User: A tryptophan on a helix marks this site on a 2Fe-2S ferredoxin-type domain-containing protein from Actinomycetes.

The target: MRVEPLGVTIEVSPGETLIEAAWREGFDWPTVCYGQAQCAVCHVRVLDGVENLAPPESEEGDAIRTLLGARAGRLGEIRLACRLEVTGGAVVEKRGVRRS

The starting binder, a nanobody: QVQLVESGGGLVQAGGSLRLSCAASGFTSDNPPVGWYRQAPGKQRELVAAIDWDDETLYADFVEGRFTISRGNAKNTVYLQMNSLSVEDTAVYYCATVDRDPSGRPEQYWGQGTQVTVSS

This is the structural model for those sequences.
Amino acid sequence: MRVEPLGVTIEVSPGETLIEAAWREGFDWPTVCYGQAQCAVCHVRVLDGVENLAPPESEEGDAIRTLLGARAGRLGEIRLACRLEVTGGAVVEKRGVRRS
Amino acid sequence: QVQLVESGGGLVQAGGSLRLSCAASGFTSDNPPVGWYRQAPGKQRELVAAIDWDDETLYADFVEGRFTISRGNAKNTVYLQMNSLSVEDTAVYYCATVDRDPSGRPEQYWGQGTQVTVSS
Repeated sequence: MRVEPLGVTIEVSPGETLIEAAWREGFDWPTVCYGQAQCAVCHVRVLDGVENLAPPESEEGDAIRTLLGARAGRLGEIRLACRLEVTGGAVVEKRGVRRS
Repeated sequence: QVQLVESGGGLVQAGGSLRLSCAASGFTSDNPPVGWYRQAPGKQRELVAAIDWDDETLYADFVEGRFTISRGNAKNTVYLQMNSLSVEDTAVYYCATVDRDPSGRPEQYWGQGTQVTVSS
């Protein structure tokens, strides 16, 4: 998984979410709900490799719709880093990701 | 030590306004992301608004444009301006963040809460 604009690669293990992998690799990722899919602060825009992402479950989709609404439509393909599992290479955009 | 302290709660008439403050200290981050939550008696705690370290904001649907989250000039303070209050906004309001503890693990931190009571 490549993260822009920071330009880093984060290795997401099977069964691990993007935010968990980021924390494990020493990155700080914006969130206030500690990965509970209740704040959408962790949201990313998918730039490439959507076919290599596990599809969102209803909890993730509901949070995106409720908290991002029309903004989600302007942001393109939107996922939550706290629920995003990866099966292959992909690229996401998240401003504010930084090394601890 | 990481600390969050809420203030600004109180009793207010329906249609009135309150400004809540969340003062943060002891954080490793300069501008920690902050979420305001509320909990009414017998209900689950729910997000009201959030602001990240790039000052991007999110609001719950029930806010309906009535509340504004902002970061103060003293960068360790986050405000929640609450306008057009109704009885349904009565709750304890908490601020929360995520930061790394001394061992480097991400942890969630909560304030002790401030009571907001809206009378009809």

How are its mutants judged?

Model: Every structure is modelled, and every verdict on binding is a prediction drawn from that model, not a measurement. Each mutant is compared with the template, the best design so far. Numbering is sequential along each chain.

User: In the binder, CDR1 Ser29 grazes target Arg98. In CDR3, Val98 rests on target Thr31, Val32 and Tyr34, and Arg100 salt-bridges target Asp28. Is S29R/V98P/R100T stronger or weaker?

Model: Far weaker, by prediction. No reliable pose emerges, so contacts cannot explain the loss.

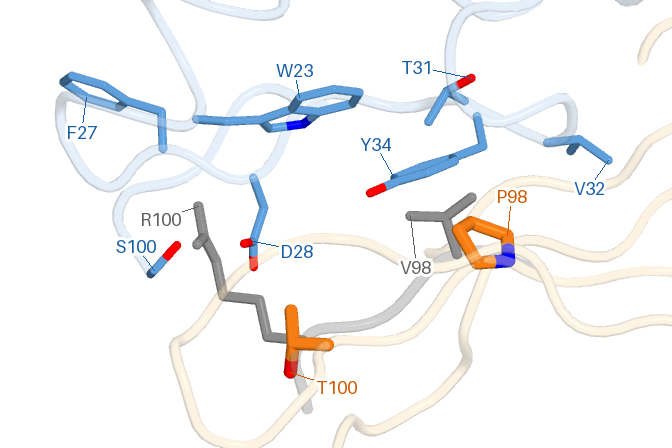
R100T and V98P, old side chains gray and new ones orange, with target residues including Asp28 and Tyr34 in blue. Each close-up shows one of several predicted models, with close polar atoms joined by dashes; some don't hold up in repeat predictions, and the text doesn't count them.

User: Binder Asn31 and Arg105 lack steady contacts, and Val34 brushes target Val32. Does N31D/V34I/R105L impair binding?

Model: No, predicted binding improves, making this the template. In CDR1, Asp31 forms a salt bridge with target Arg98, which also gains a hydrogen bond from binder Ser29. Charge pairing plausibly helps, though no mutation is tested alone.

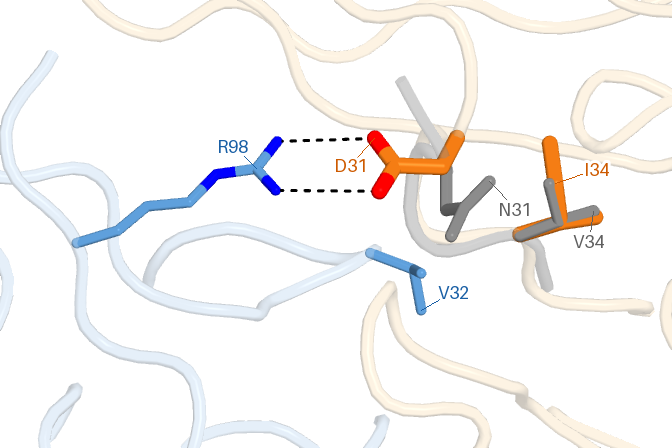
N31D and V34I with target Arg98 and Val32.

User: Binder Asp99 has no steady partner, while Arg100 holds target Asp28 and the backbone of Trp23 and Phe27. D99Y/R100Y: keep or toss?

Model: Toss; computed binding worsens. Tyr99 finds no partner, and Tyr100 lies against target Trp23, Asp28 and Trp29. Losing the salt bridges to target Asp28 and Arg98 may outweigh that packing here.

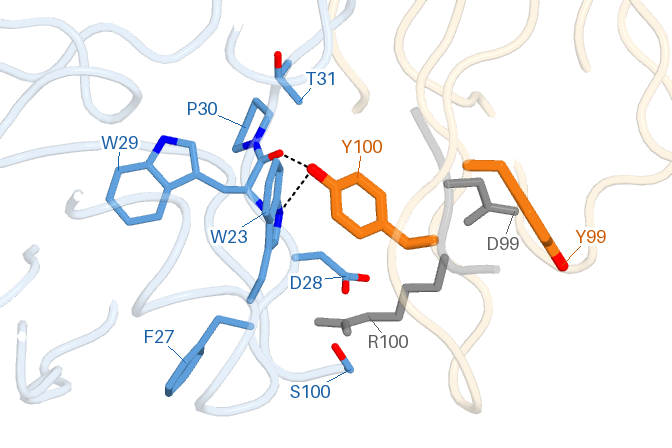
R100Y and D99Y with target Trp23, Asp28 and Trp29.

User: Binder Ser29 hydrogen-bonds target Arg98, and CDR2 Leu58 touches target Ala40, Val41 and Leu67. Is S29E/L58F stronger or weaker than the template?

Model: Stronger in the model, so it becomes the template. Glu29 pairs with target Arg98, despite the like charge of nearby Asp28. Phe58 additionally reaches target His43 and Leu68, suggesting that a ring fills this largely hydrophobic patch better. Either mutation could contribute.

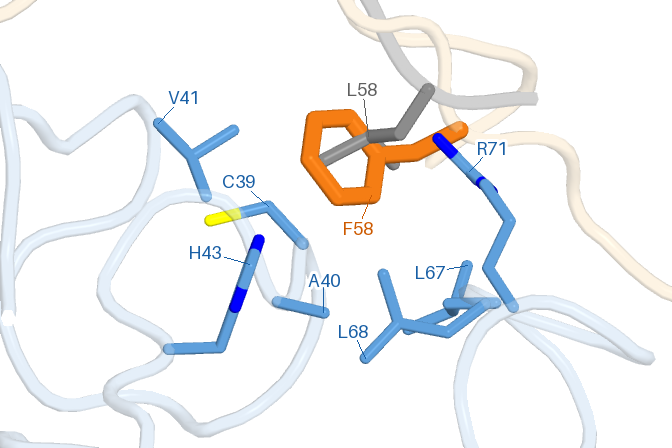
L58F with target Val41, His43, Leu67 and Leu68.

User: Binder Ala50 skims target Val32 and Val41, and Arg100 engages target Trp23, Phe27 and Asp28. Is binding impaired by A50V/R100G?

Model: Yes, severely, the prediction says, and the pose is uncertain. Glycine removes the arginine side chain and valine may crowd the interface, but their effects cannot be separated.

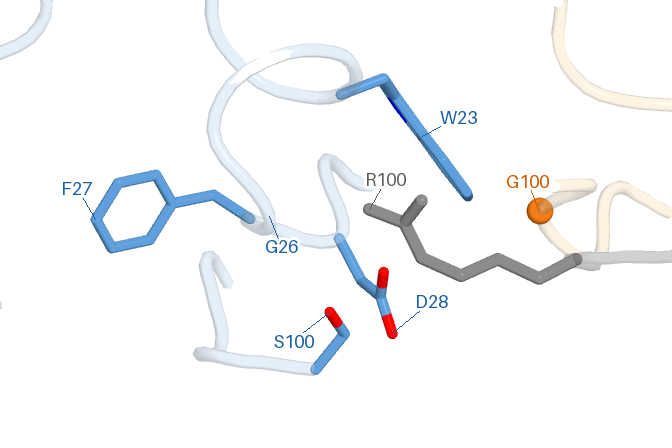
R100G overlaid on the template's pose, with target Trp23, Phe27 and Asp28.

User: Binder Phe58 covers the target's hydrophobic patch, and Arg100 pairs with target Asp28. Keep or toss F58L/R100Y?

Model: Toss; expected binding falls sharply. Leu58 misses target His43 and Leu67, while Tyr100 hydrogen-bonds target Trp23 and Trp29 but cannot form the salt bridge. Thinner packing on the patch probably contributes.

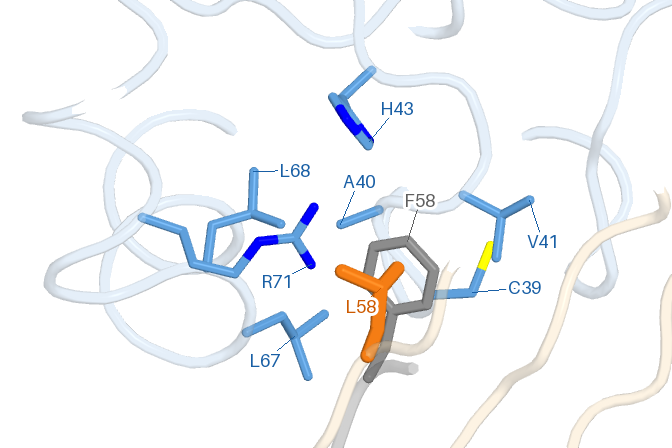
F58L with target Ala40, His43 and Leu67.

User: Binder Ile34 and Ala50 both lightly touch target Val32, and Phe58 sits on the patch. Does I34T/A50L/F58W bind more strongly or more weakly?

Model: Much more weakly, as modelled, with no dependable pose. The two enlarged CDR2 side chains might not fit, but that is conjecture.

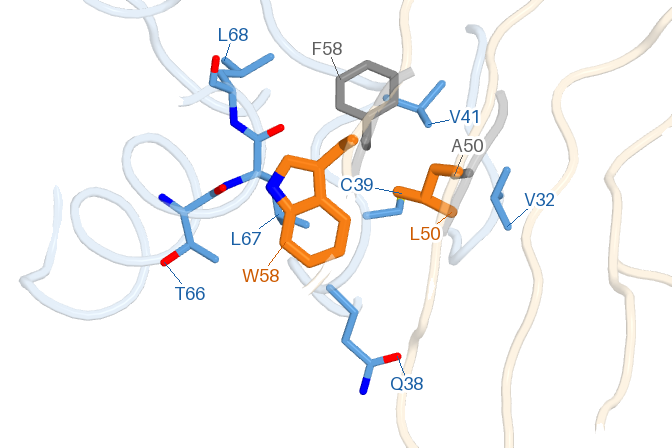
F58W and A50L laid onto the template's pose, with target Val32, Val41 and Leu67.

User: Binder Glu29 and Arg100 pair with target Arg98 and Asp28 respectively, and Phe58 spans the patch. Does E29Y/F58L/R100Y hurt binding?

Model: Yes, predicted binding drops steeply. Both tyrosines lean on target Asp28, but Leu58 retains only target Ala40 and Leu68. The missing phenyl ring is again a suspect.

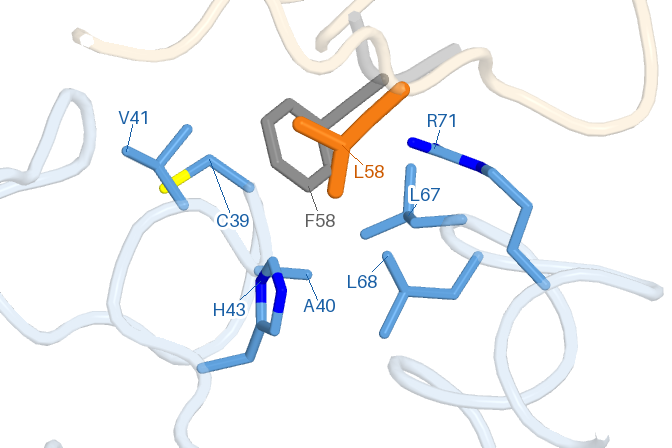
F58L with target Ala40, Val41 and Leu68.

User: E29Y/P32L/R100Y replaces those same two charged residues, plus binder Pro32, which has no steady contact. Keep or toss?

Model: Keep; computed binding improves, and this is now the template. Tyr29 hydrogen-bonds target Asp28 and lies against Arg98. Tyr100 rests on target Asp28 and Trp29, hydrogen-bonding the latter's backbone. The previous mutant has both tyrosines too, so the difference lies in retaining Phe58, adding Leu32, or both. Leu32 makes no steady contact, so any benefit from it is probably indirect.

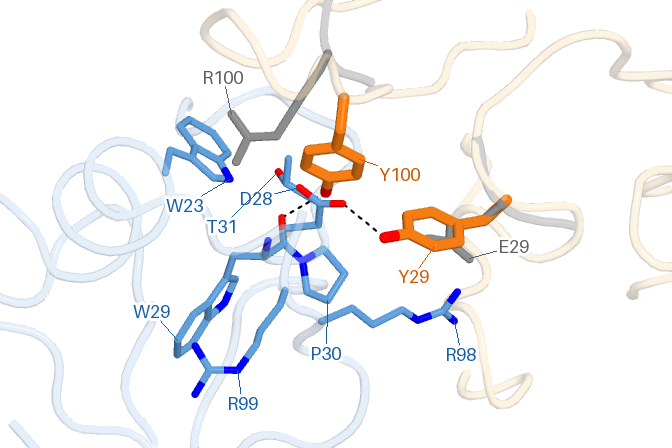
R100Y and E29Y with target Asp28, Trp29 and Arg98.

User: Binder Tyr29 touches target Asp28 and Arg98, and binder Asp31 salt-bridges that arginine. Is Y29N/D31T stronger or weaker?

Model: Far weaker, by prediction. Neither replacement holds a contact, suggesting that CDR1's grip on this charged pair matters.

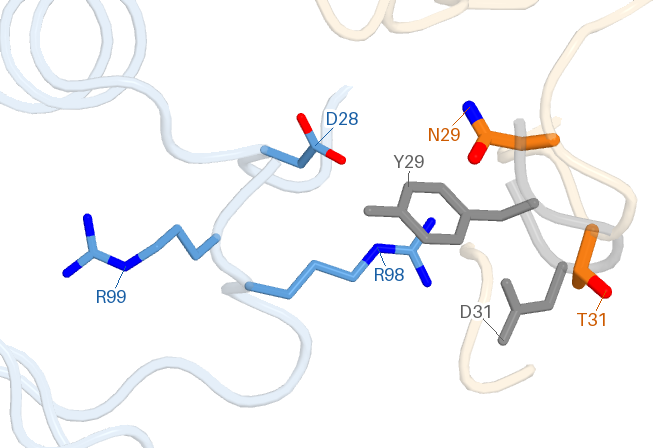
Y29N and D31T with target Asp28 and Arg98.

User: Y29T/W53T replaces that tyrosine and CDR2 Trp53, which lies on target Pro30, Arg95 and Gly96. Is binding impaired?

Model: Yes, in the model. Both threonines lose touch with the target, probably being too short, and a new salt bridge from binder Asp52 to target Lys94 apparently fails to compensate.

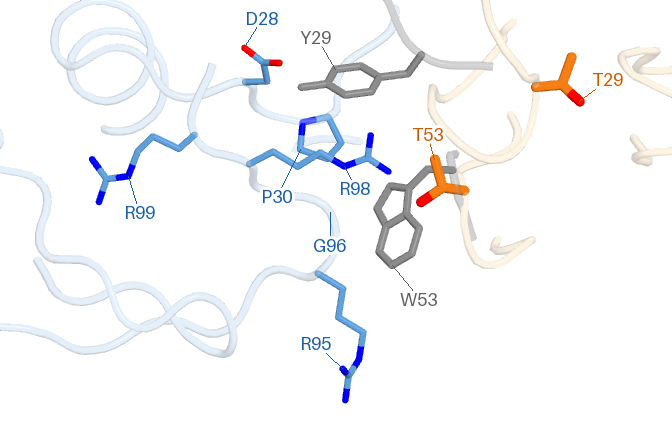
W53T and Y29T with target Pro30, Arg95, Gly96 and Arg98.

User: Binder Tyr29 and Tyr100 both contact target Asp28, while Phe58 fills the patch. Y29S/F58L/Y100R: keep or toss?

Model: Toss; predicted binding declines. Ser29 hydrogen-bonds target Arg98 and binder Arg100 regains its salt bridge, but Leu58 covers only target Ala40 and Val41. The polar gains seem not to repay the lost aromatic packing.

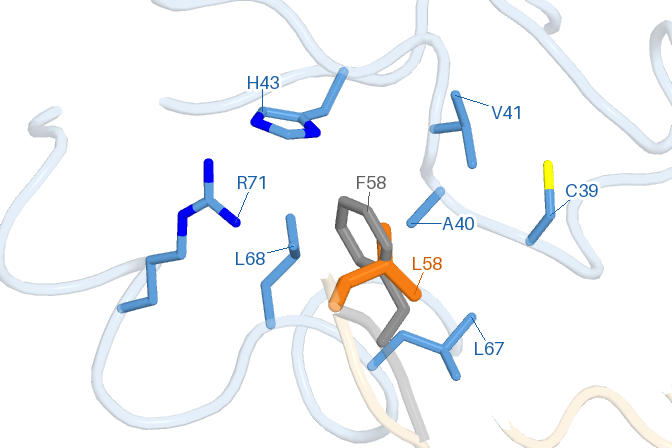
F58L with target Ala40, Val41 and His43.

User: Binder Tyr29 hydrogen-bonds target Asp28, and binder Ile34 just reaches target Val32. Stronger or weaker with Y29F/I34T?

Model: Much weaker, as computed. Phe29 has no steady contact, hinting that the hydroxyl anchors the ring. Thr34 still grazes target Val32, but could unsettle the binder's own packing.

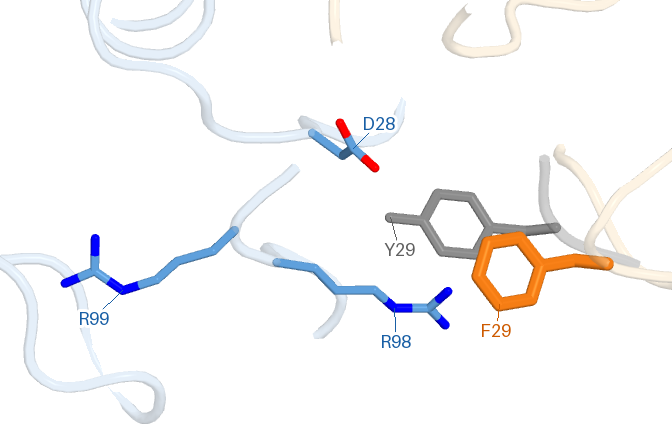
Y29F with target Asp28, Arg98 and Arg99.

User: Binder Ala50 brushes target Val32 and Val41, and CDR3 Pro106 nestles against target Trp23 and Tyr34. Does A50L/P106I harm binding?

Model: Yes, greatly, by prediction, leaving no trustworthy pose. Crowding at position 50 or losing proline's rigidity could be responsible.

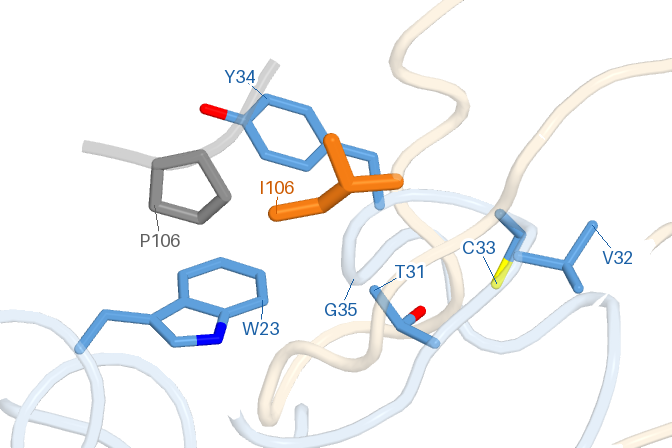
P106I superimposed on the template's pose, with target Trp23 and Tyr34.

User: Binder Asp52 skims target Val41, Phe58 covers the patch, and Val98 meets target Thr31, Val32 and Tyr34. Keep or toss D52T/F58M/V98T?

Model: Toss; expected binding is far worse. Thr52 stays marginal, and Met58 misses target His43 and Leu67. Thr98 gains backbone hydrogen bonds but leaves target Tyr34. Reduced hydrophobic contact is a likely cause.

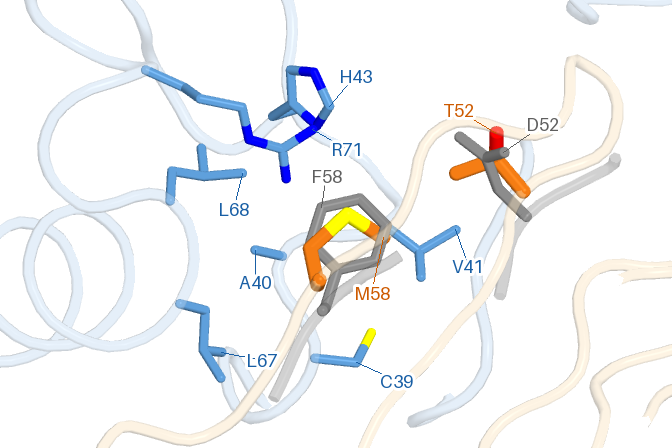
F58M and D52T with target Val41, His43 and Leu67.

User: Y29D/F58L/Y100R replaces the two tyrosines on target Asp28 and the ring on the patch. Stronger or weaker?

Model: Weaker, in the prediction. Binder Asp29 and Arg100 both form salt bridges, but Asp29 sits near negative target Asp28, and Leu58 loses target His43 and Leu67. Again, charge pairs appear not to replace the rings.

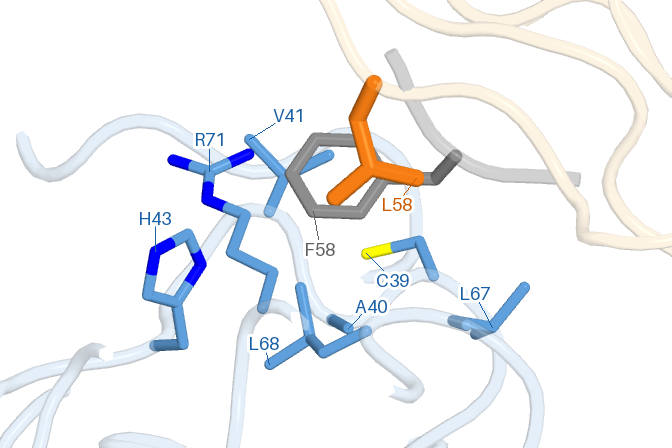
F58L with target His43, Leu67 and Leu68.

User: Which design comes out best?

Model: The template produced by E29Y/P32L/R100Y: QVQLVESGGGLVQAGGSLRLSCAASGFTYDDLPIGWYRQAPGKQRELVAAIDWDDETFYADFVEGRFTISRGNAKNTVYLQMNSLSVEDTAVYYCATVDYDPSGLPEQYWGQGTQVTVSS

Relative to the start it carries S29Y/N31D/P32L/V34I/L58F/R100Y/R105L, and it is predicted to bind far better, with a confidently modelled interface.

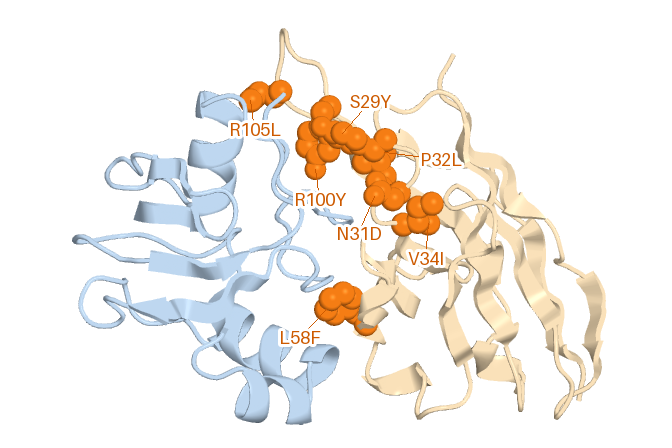
The whole complex, target pale blue and binder pale orange, with side chains changed from the start as orange spheres.

User: What does this target want from a binder?

Model: The predictions favor phenylalanine at binder position 58, covering target Ala40, Val41, His43, Leu67 and Leu68. Around target Asp28 and Arg98, they favor tyrosines at 29 and 100, which both pack and hydrogen-bond, and an acidic residue at 31. Arginine also serves at 100, where tyrosine's value depends on the accompanying mutations. Binder Trp53, Val98 and Pro106 supply further nonpolar packing.

Because mutations come in groups, individual blame is inferred. Still, the predictions disfavor mutants that replace binder Phe58, enlarge Ala50, shrink Trp53, put threonine at 34, or strip Tyr29 of its ring or hydroxyl.